Engineer: A phenylalanine in a loop stands out at this site on the DUF3576 domain-containing protein from Alphaproteobacteria.

The target sequence is: MLGSGPRATAPDAGIGVNAFLWRASLDTLSFMPLEQIDPFGGVIITDWYANPEAPEERFKATVYVLDSRLRADALSVQLFRQARNPSTGDWTDVVVDQGTRIQVENAILTRARQMRISQLPGS

The starting nanobody is: QLQLVESGGGLVQAGGSMRLSCAASGSLEMYKMGWHRQAPGKQRELVAAIFFDHTDYDDSVKGRFTISRDNTKNTVYLQMNSLKVEDTAVYYCARKSIWDDEYLYWGQGTQVTVSS

Modelled complex:
Amino acid sequence: MLGSGPRATAPDAGIGVNAFLWRASLDTLSFMPLEQIDPFGGVIITDWYANPEAPEERFKATVYVLDSRLRADALSVQLFRQARNPSTGDWTDVVVDQGTRIQVENAILTRARQMRISQLPGS
Amino acid sequence: QLQLVESGGGLVQAGGSMRLSCAASGSLEMYKMGWHRQAPGKQRELVAAIFFDHTDYDDSVKGRFTISRDNTKNTVYLQMNSLKVEDTAVYYCARKSIWDDEYLYWGQGTQVTVSS
């Protein structure tokens, strides 16, 4: 039953989102309020989240699941960060470096791989 | 304010096992949690860190120690196996934001003593 590699040209019914990446993204971001979820398009958009212990900063995330395969380049995370100006109370944008984004992407990838392994027989 | 409370330390013979716990009074999401240790006369050193499900270990403990967390209990654990006398130290739980270079919140520490 093992010689049935997928045909290279067979469509997968128009679904291009890896299920483990999708589920892991939702689980990882579940502590944040969610603004929009498009499981068909593979998009998760959060609302702003501020940890109650650090209320002067908030962040939101947009996650794209871009491929049906469980690969690092099938996941793209955008992070947005703001800090409250202590003098005015206004929120201003703070640069988010690439290393911070990569840490979140790696966390999601790790969870997705763990989910896949947990579903393997005899694991 | 965030409080971090360690527990589970004590005396153990070499080759033994011990599990440390760190209870946090606040959420752990989007924070890196770390176990550090400080042996007498030495500087505090990072032993293990966890961010969501991603873990990192100091080479001296890799394969023997396991860090884990339970977000429903806001608790981080350190399972220490195959303990050695050189693991004797005060173990501290710490938290940092992924935006910061330093751990800014620390627990009181729990003593681990490994006797030969």
């Amino acid at each position: 039953m093992l010689g049935s590699g997928p045909r290279a040209t067979a469509p997968d019914a128009g679904i291009g989102v890896n299920a483990f990446l999708w589920r892991a993204s939702l689980d990882t971001l579940s502590f944040m309020p969610l603004e929009q979820i498009d499981p068909f398009g593979g998009v998760i958009i959060t609302d702003w989240y501020a940890n109650p212990e650090a209320p002067e900063e908030r962040f939101k995330a947009t996650v794209y699941v871009l491929d049906s395969r469980l690969r690092a380049d099938a996941l793209s995370v955008q992070l947005f960060r703001q800090a409250r100006n202590p003098s005015t109370g206004d929120w201003t944008d703070v640069v988010v470096d690439q290393g911070t984004r990569i840490q979140v992407e790696n966390a999601i990838l790790t969870r997705a791989r763990q989910m896949r392994i947990s579903q393997l027989p005899g694991s | 304010q965030l409080q971090l409370v360690e527990s589970g330390g004590g005396l153990v013979q070499a080759g033994g096992s011990m599990r440390l716990s760190c209870a946090a009074s606040g959420s752990l999401e989007m924070y890196k949690m770390g176990w550090h240790r400080q042996a007498p006369g030495k500087q505090r050193e990072l032993v293990a860190a966890i961010f969501f499900d991603h873990t990192d270990y100091d080479d001296s403990v890799k394969g023997r120690f396991t860090i884990s967390r339970d977000n429903t209990k806001n608790t981080v654990y350190l399972q220490m196996n195959s303990l050695k006398v050189e693991d004797t130290a005060v173990y501290y739980c710490a938290r940092k934001s992924i935006w910061d270079d330093e751990y800014l919140y620390w627990g009181q520490g729990t003593q681990v003593t490994v006797s030969s």

How do they meet?

Analyst: That ring is target F31, and the binder's E29, M30 and F52 gather around it. CDR2 lies along the target helix bearing Q103, V104, A107 and R111. In CDR3, W99 reaches a patch around target F59, and R95 forms a salt bridge with target E53. Numbering is sequential along each chain, with no antibody scheme. All structures here are computer models, and the outcomes are predicted from them, not measured.

Engineer: With the starting design as the reference, what does F51Y in CDR2 do?

Analyst: It is expected to hurt. Binder F51 rests against target Q103, V104 and A107, a largely nonpolar stretch of helix. Tyrosine adds a hydroxyl that may be costly to bury there, although this candidate has no reliable pose to confirm that.

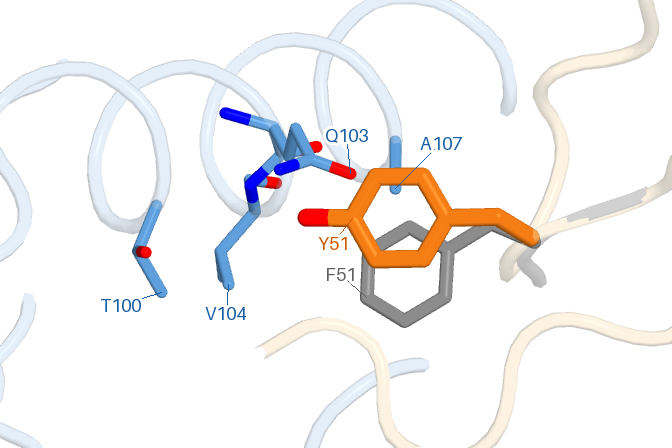
F51Y laid onto the reference pose, with the old side chain gray, the new one orange, and target T100, Q103, V104 and A107 blue. In every panel, a dashed line is a polar contact in that particular model; the description keeps to bonds found in a majority of the models.

Engineer: What about I98L, in CDR3?

Analyst: That candidate is predicted to bind more weakly. Binder I98 leans on target T100, while the leucine version cannot be placed with confidence. The two side chains are equally large and similarly greasy, so the position of the branch probably matters.

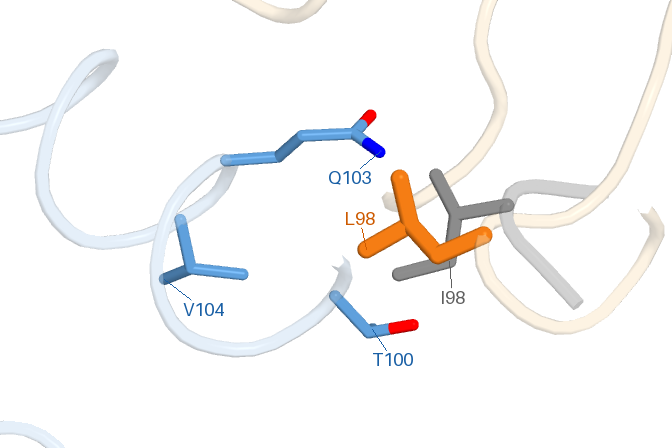
I98L beside target T100, Q103 and V104.

Engineer: How does D53T in CDR2 fare?

Analyst: It is inferior by the score. Binder D53 lies against target R111 and forms a salt bridge with it. Threonine removes the charge and adds a branch near the backbone. Its placement is uncertain, so this swap alone cannot say which change is responsible.

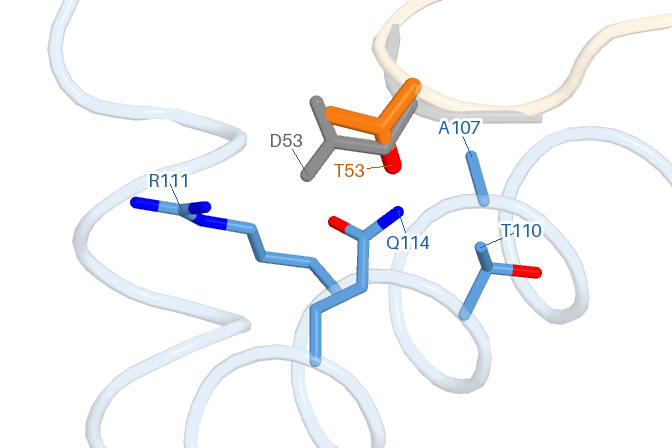
D53T with target A107, T110, R111 and Q114.

Engineer: And D53A, at the same position?

Analyst: This swap is predicted to boost binding, and it goes into the reference. Alanine gives up the salt bridge but still touches target R111. The charge pair is therefore dispensable, which suggests that threonine's trouble is its shape or hydroxyl. A methyl group may sit against the arginine without the cost of stripping water from a polar group.

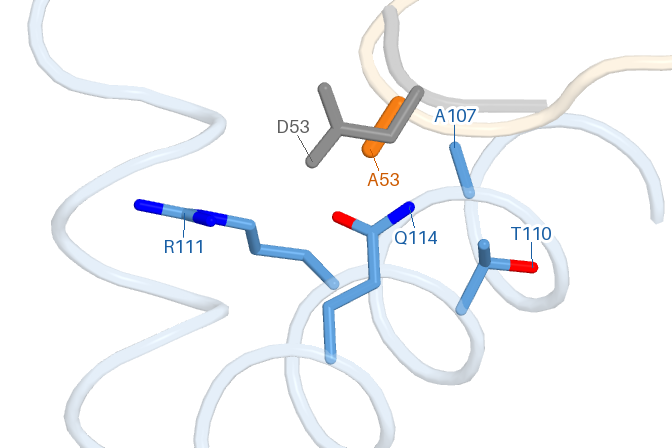
D53A with target A107, T110, R111 and Q114.

Engineer: What happens next door with H54F?

Analyst: It is expected to be a far weaker binder. The binder's H54 contacts target A107 and hydrogen-bonds to target T110. Phenylalanine cannot make that bond and is bulkier, so it may crowd the helix. No dependable pose emerges for it.

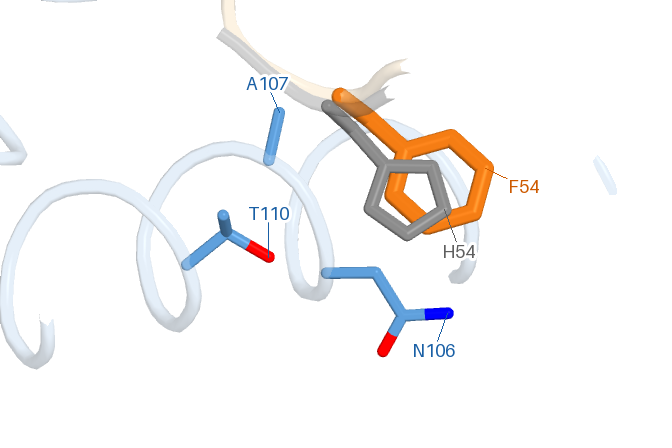
H54F near target N106, A107 and T110.

Engineer: In CDR1, what does M30V do?

Analyst: It is predicted to diminish binding sharply. In the reference, binder M30 touches the rings of target F31 and F59, a good setting for a flexible, sulfur-bearing chain. Short, branched valine probably cannot fit them the same way, though its position is unresolved.

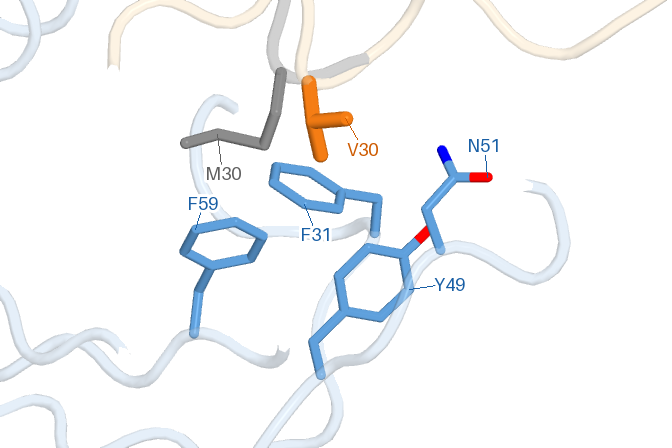
M30V among target F31, Y49, N51 and F59.

Engineer: How about F52Y in CDR2?

Analyst: Against this reference, it is far inferior by the score. Binder F52 nestles against target T28, F31 and A107. An added hydroxyl could be awkward in that mostly nonpolar spot, but without a trustworthy pose, the contacts do not explain so large a drop.

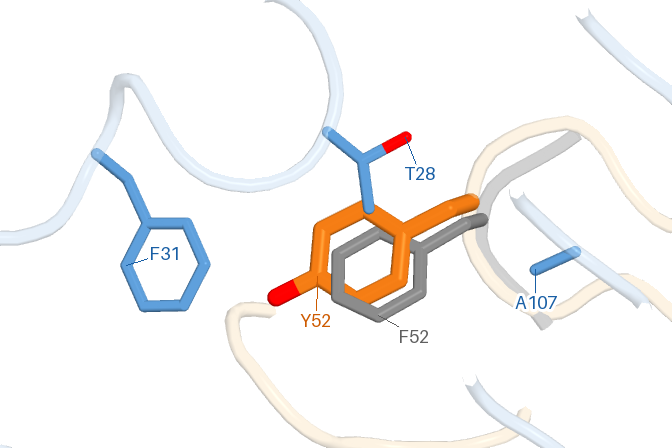
F52Y with target T28, F31 and A107.

Engineer: What is the prediction for G26E, in CDR1?

Analyst: It is expected to hurt a great deal. Binder G26 only grazes target E53, and the glutamate candidate has no settled placement. The swap would put a negative charge near another, and it also removes glycine's backbone freedom. Either could contribute.

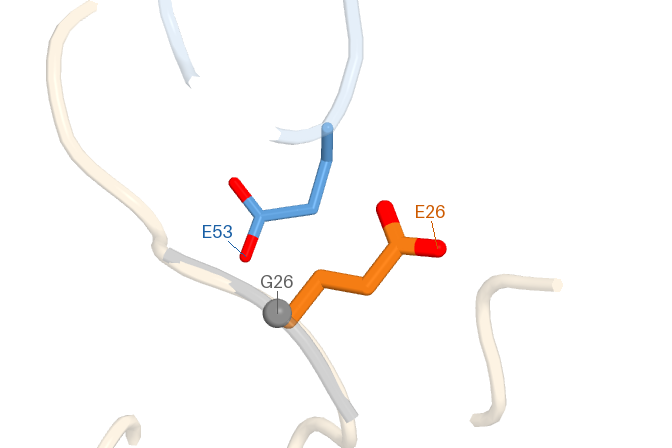
G26E beside target E53.

Engineer: And W99H in CDR3?

Analyst: The candidate is predicted to bind much more weakly. Binder W99 spreads across target F59, R81, V96 and T100. Its broad indole suits both hydrophobic neighbours and an arginine side chain. Histidine is smaller and more polar and likely cannot cover that surface, though where it would sit is unclear.

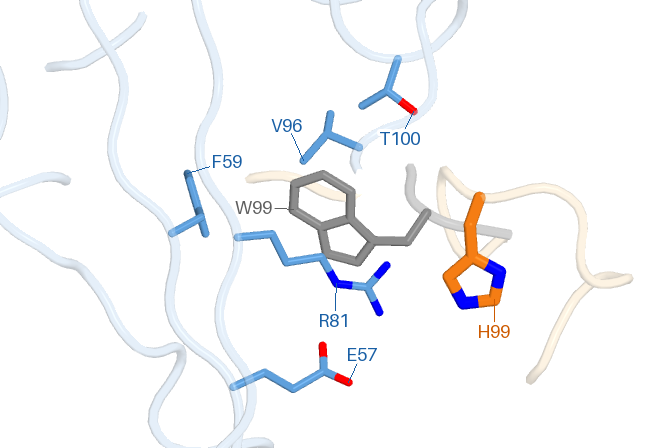
W99H laid onto the reference pose, with target E57, F59, R81, V96 and T100.

Engineer: Back in CDR2, what does H54A do?

Analyst: It is expected to help, so the reference now carries D53A and H54A. Alanine keeps the contact with target A107 and loses the hydrogen bond to T110. Elsewhere, binder Y31 now meets target N51 and hydrogen-bonds to it. Since alanine and phenylalanine both lack histidine's bond, size is the likelier difference between them. A small residue may let the nanobody settle differently.

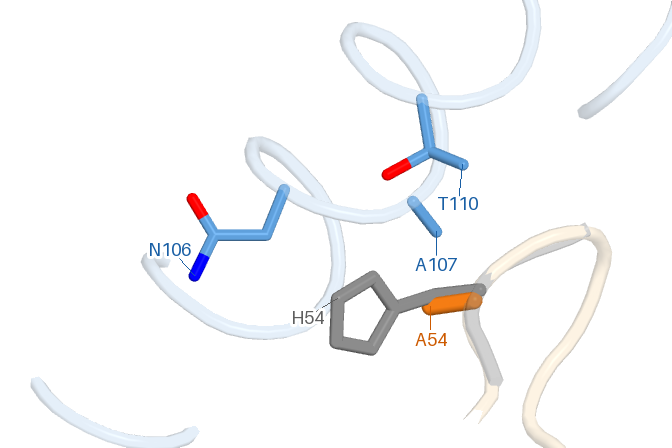
H54A near target N106, A107 and T110.

Engineer: How does E29L in CDR1 compare?

Analyst: By the score it is far inferior. Binder E29 lies against target F31, and leucine might seem a natural partner for that ring, yet it yields no convincing pose. Glutamate may work by offering its carbon stem to the ring while its charged tip stays in water, which leucine cannot imitate.

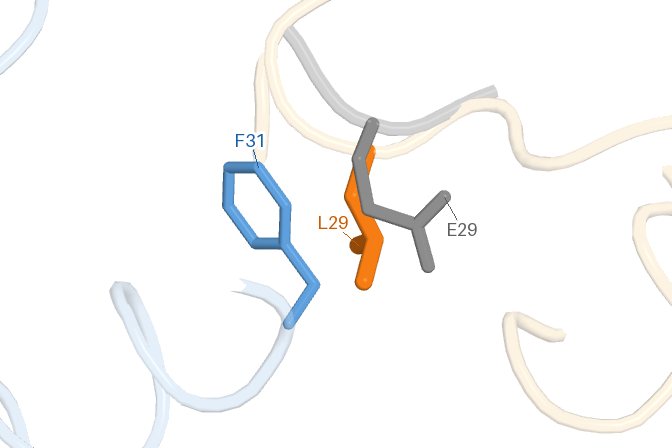
E29L beside target F31.

Engineer: What about K32V, in the same loop?

Analyst: This candidate is predicted to bind more tightly, and K32V joins both alanines in the reference. Lysine and valine alike only brush target Q103. The changes are elsewhere: binder W99 gains contact with target L79, while binder Y31 loses its packing against target N51 but keeps the hydrogen bond. The benefit looks indirect, perhaps because a compact, neutral residue lets the neighbouring loops shift.

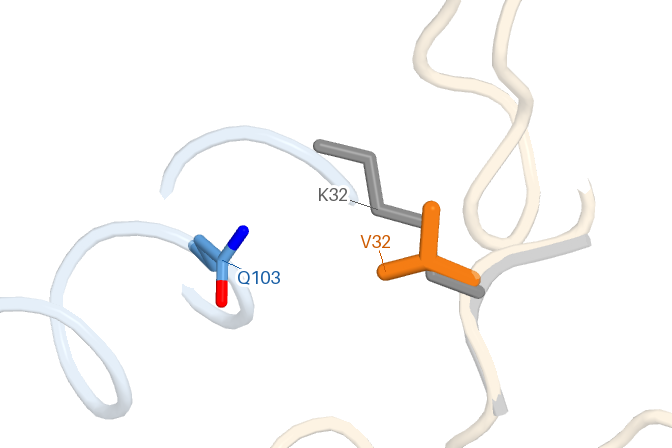
K32V beside target Q103.

Engineer: What does E29R do on that background?

Analyst: It is predicted to diminish binding. Arginine still lies against target F31, as glutamate does, but binder W99 loses target L79. A long chain with a charged tip is apparently not enough. Taken with leucine, this suggests a preference for glutamate's negative charge or its particular shape.

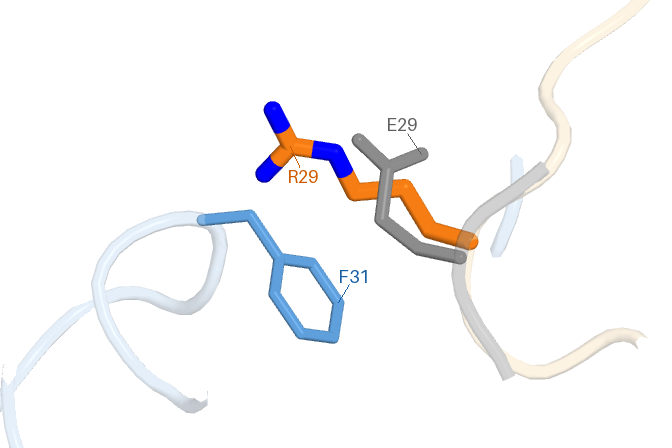
E29R beside target F31.

Engineer: How does I98L fare against the current reference?

Analyst: Again it is expected to be a weaker binder. Both isoleucine and leucine touch target T100 and Q103 here. Binder G26 gains a backbone hydrogen bond to target E53, but binder W99 parts from target L79. Moving the branch may nudge the adjacent tryptophan out of its best position.

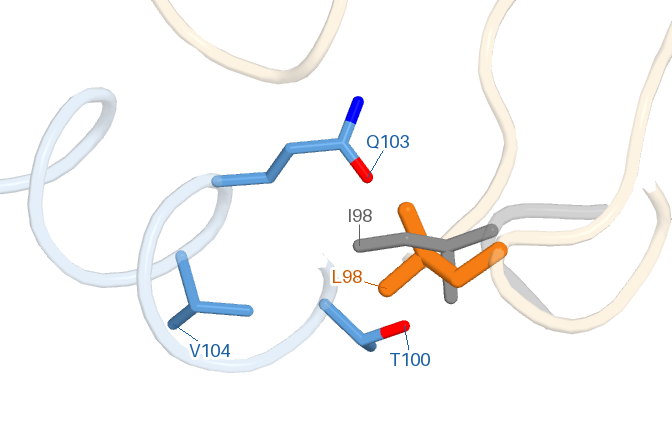
I98L beside target T100, Q103 and V104.

Engineer: And I98N?

Analyst: That swap is expected to hurt severely. It replaces the hydrocarbon resting on target T100 and Q103 with a polar amide, and the complex cannot be modelled confidently. Leucine costs less, so I infer that this position needs nonpolar character first and isoleucine's shape second.

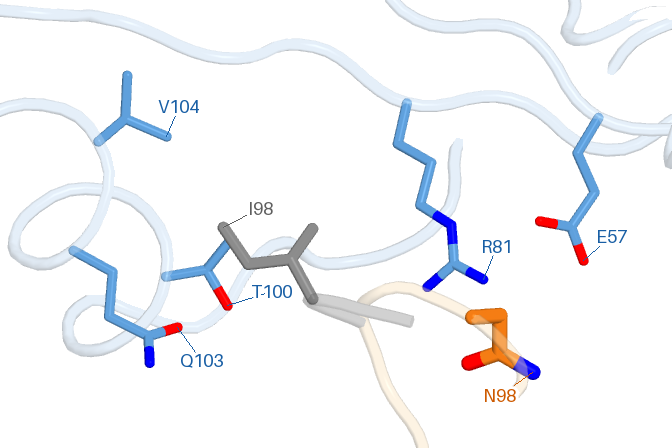
I98N laid onto the reference pose, with target E57, R81, T100, Q103 and V104.

Engineer: What does F52Y give on this reference?

Analyst: It is about level by the score, and the reference keeps phenylalanine. Tyrosine holds on to target T28 and A107 but loses F31. The same swap is heavily penalized before H54A and K32V are present, so tolerance of the hydroxyl seems to depend on the surrounding design. Neither of those swaps can be singled out as the cause.

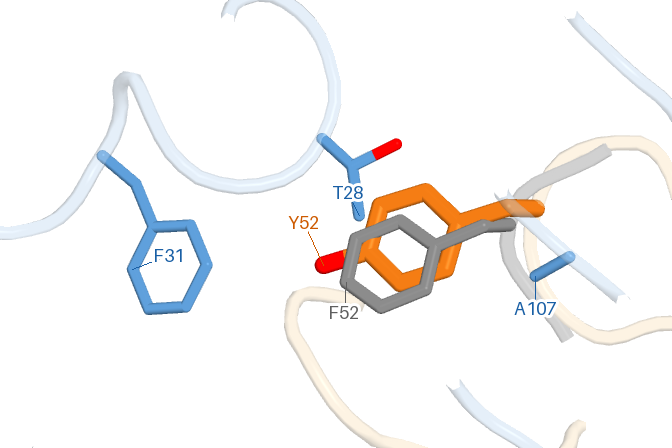
F52Y with target T28, F31 and A107.

Engineer: And F52L?

Analyst: Predicted binding is much weaker. Like tyrosine, leucine retains target T28 and A107 and loses F31, so that loss alone cannot explain the result. What leucine lacks is a flat aromatic ring, which probably fills this space better than a branched chain.

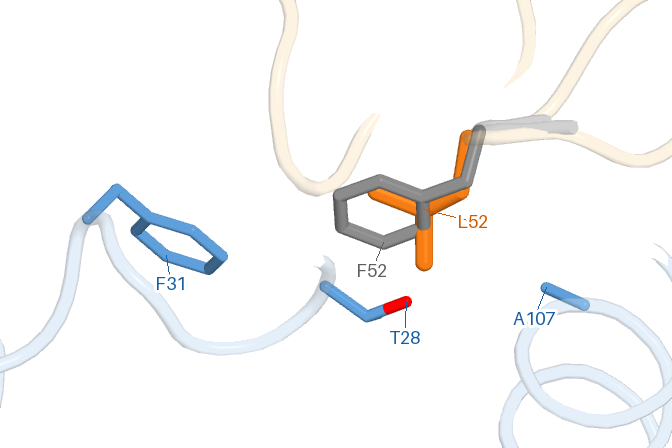
F52L with target T28, F31 and A107.

Engineer: How does M30L in CDR1 come out?

Analyst: It is inferior by the score. Leucine reaches target F31 and F59 just as methionine does, so the contacts offer no explanation. With valine also disfavored, an unbranched, flexible chain may simply conform better to those rings.

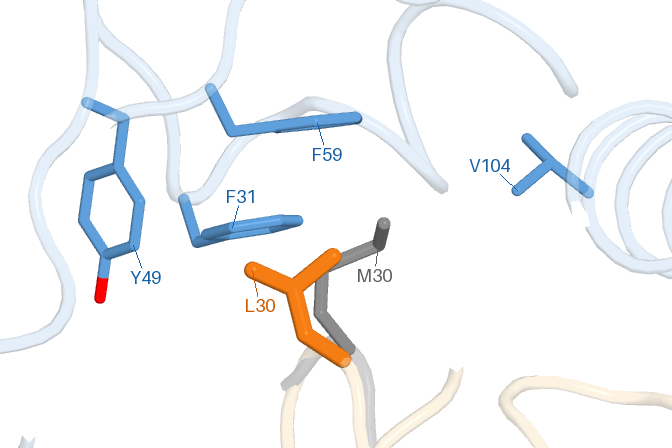
M30L among target F31, Y49, F59 and V104.

Engineer: What about A53S in CDR2?

Analyst: It is expected to hurt. Serine keeps alanine's contact with target R111, but its hydroxyl gains no hydrogen bond to the target. Aspartate, threonine and serine all rank below alanine, which points to a preference for something small and nonpolar.

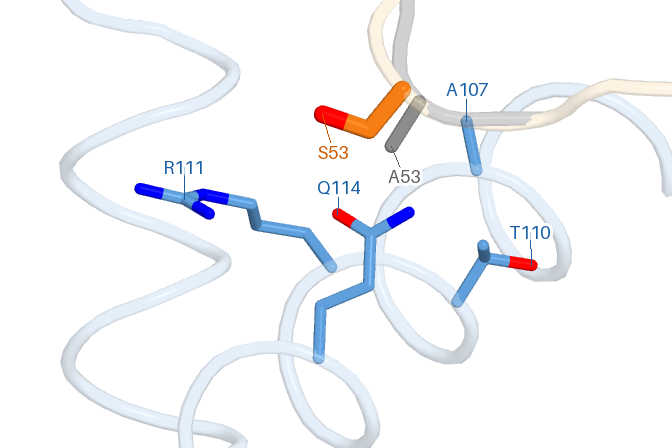
A53S with target A107, T110, R111 and Q114.

Engineer: Which design is best overall?

Analyst: The one carrying K32V, D53A and H54A. It is expected to be a far stronger binder than the start, and its interface is predicted with moderate confidence.

Its sequence is: QLQLVESGGGLVQAGGSMRLSCAASGSLEMYVMGWHRQAPGKQRELVAAIFFAATDYDDSVKGRFTISRDNTKNTVYLQMNSLKVEDTAVYYCARKSIWDDEYLYWGQGTQVTVSS

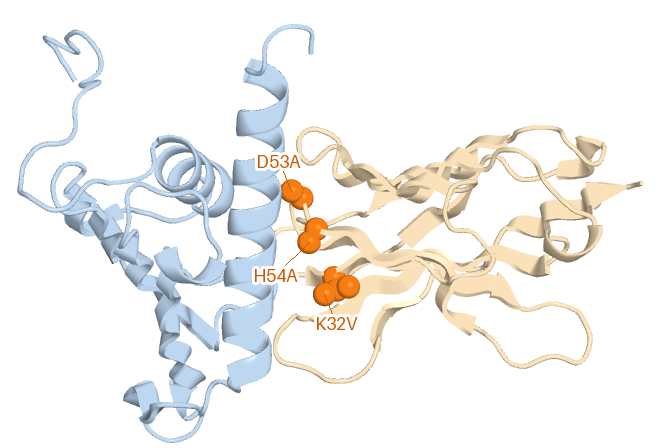
The whole final complex, with the target pale blue, the binder pale orange, and the side chains from K32V, D53A and H54A as orange spheres.

Engineer: So what does this target want from a binder?

Analyst: The predictions favor closely fitted nonpolar side chains from each loop. Binder W99 supplies a broad ring over target F59, L79, R81, V96 and T100, with isoleucine beside it at 98. Phenylalanine at 51 and an aromatic ring at 52 cover the helix around target A107, and flexible M30 spans target F31 and F59.

Around that core, they favor alanine at binder positions 53 and 54, valine over lysine at 32, glutamate at 29 and glycine at 26. The modelled polar links join binder R95 and the S27 backbone to target E53, and binder Y31 to target N51, though no swap tests those binder residues.

They disfavor shrinking the core rings, changing the branching at 30 or 98, adding polarity at 51, 53 or 98, putting a bulky ring at 54, and placing glutamate at 26, near target E53. Along the helix by target T110 and R111, a small side chain that fits is predicted to be worth more than the salt bridge or hydrogen bond it replaces.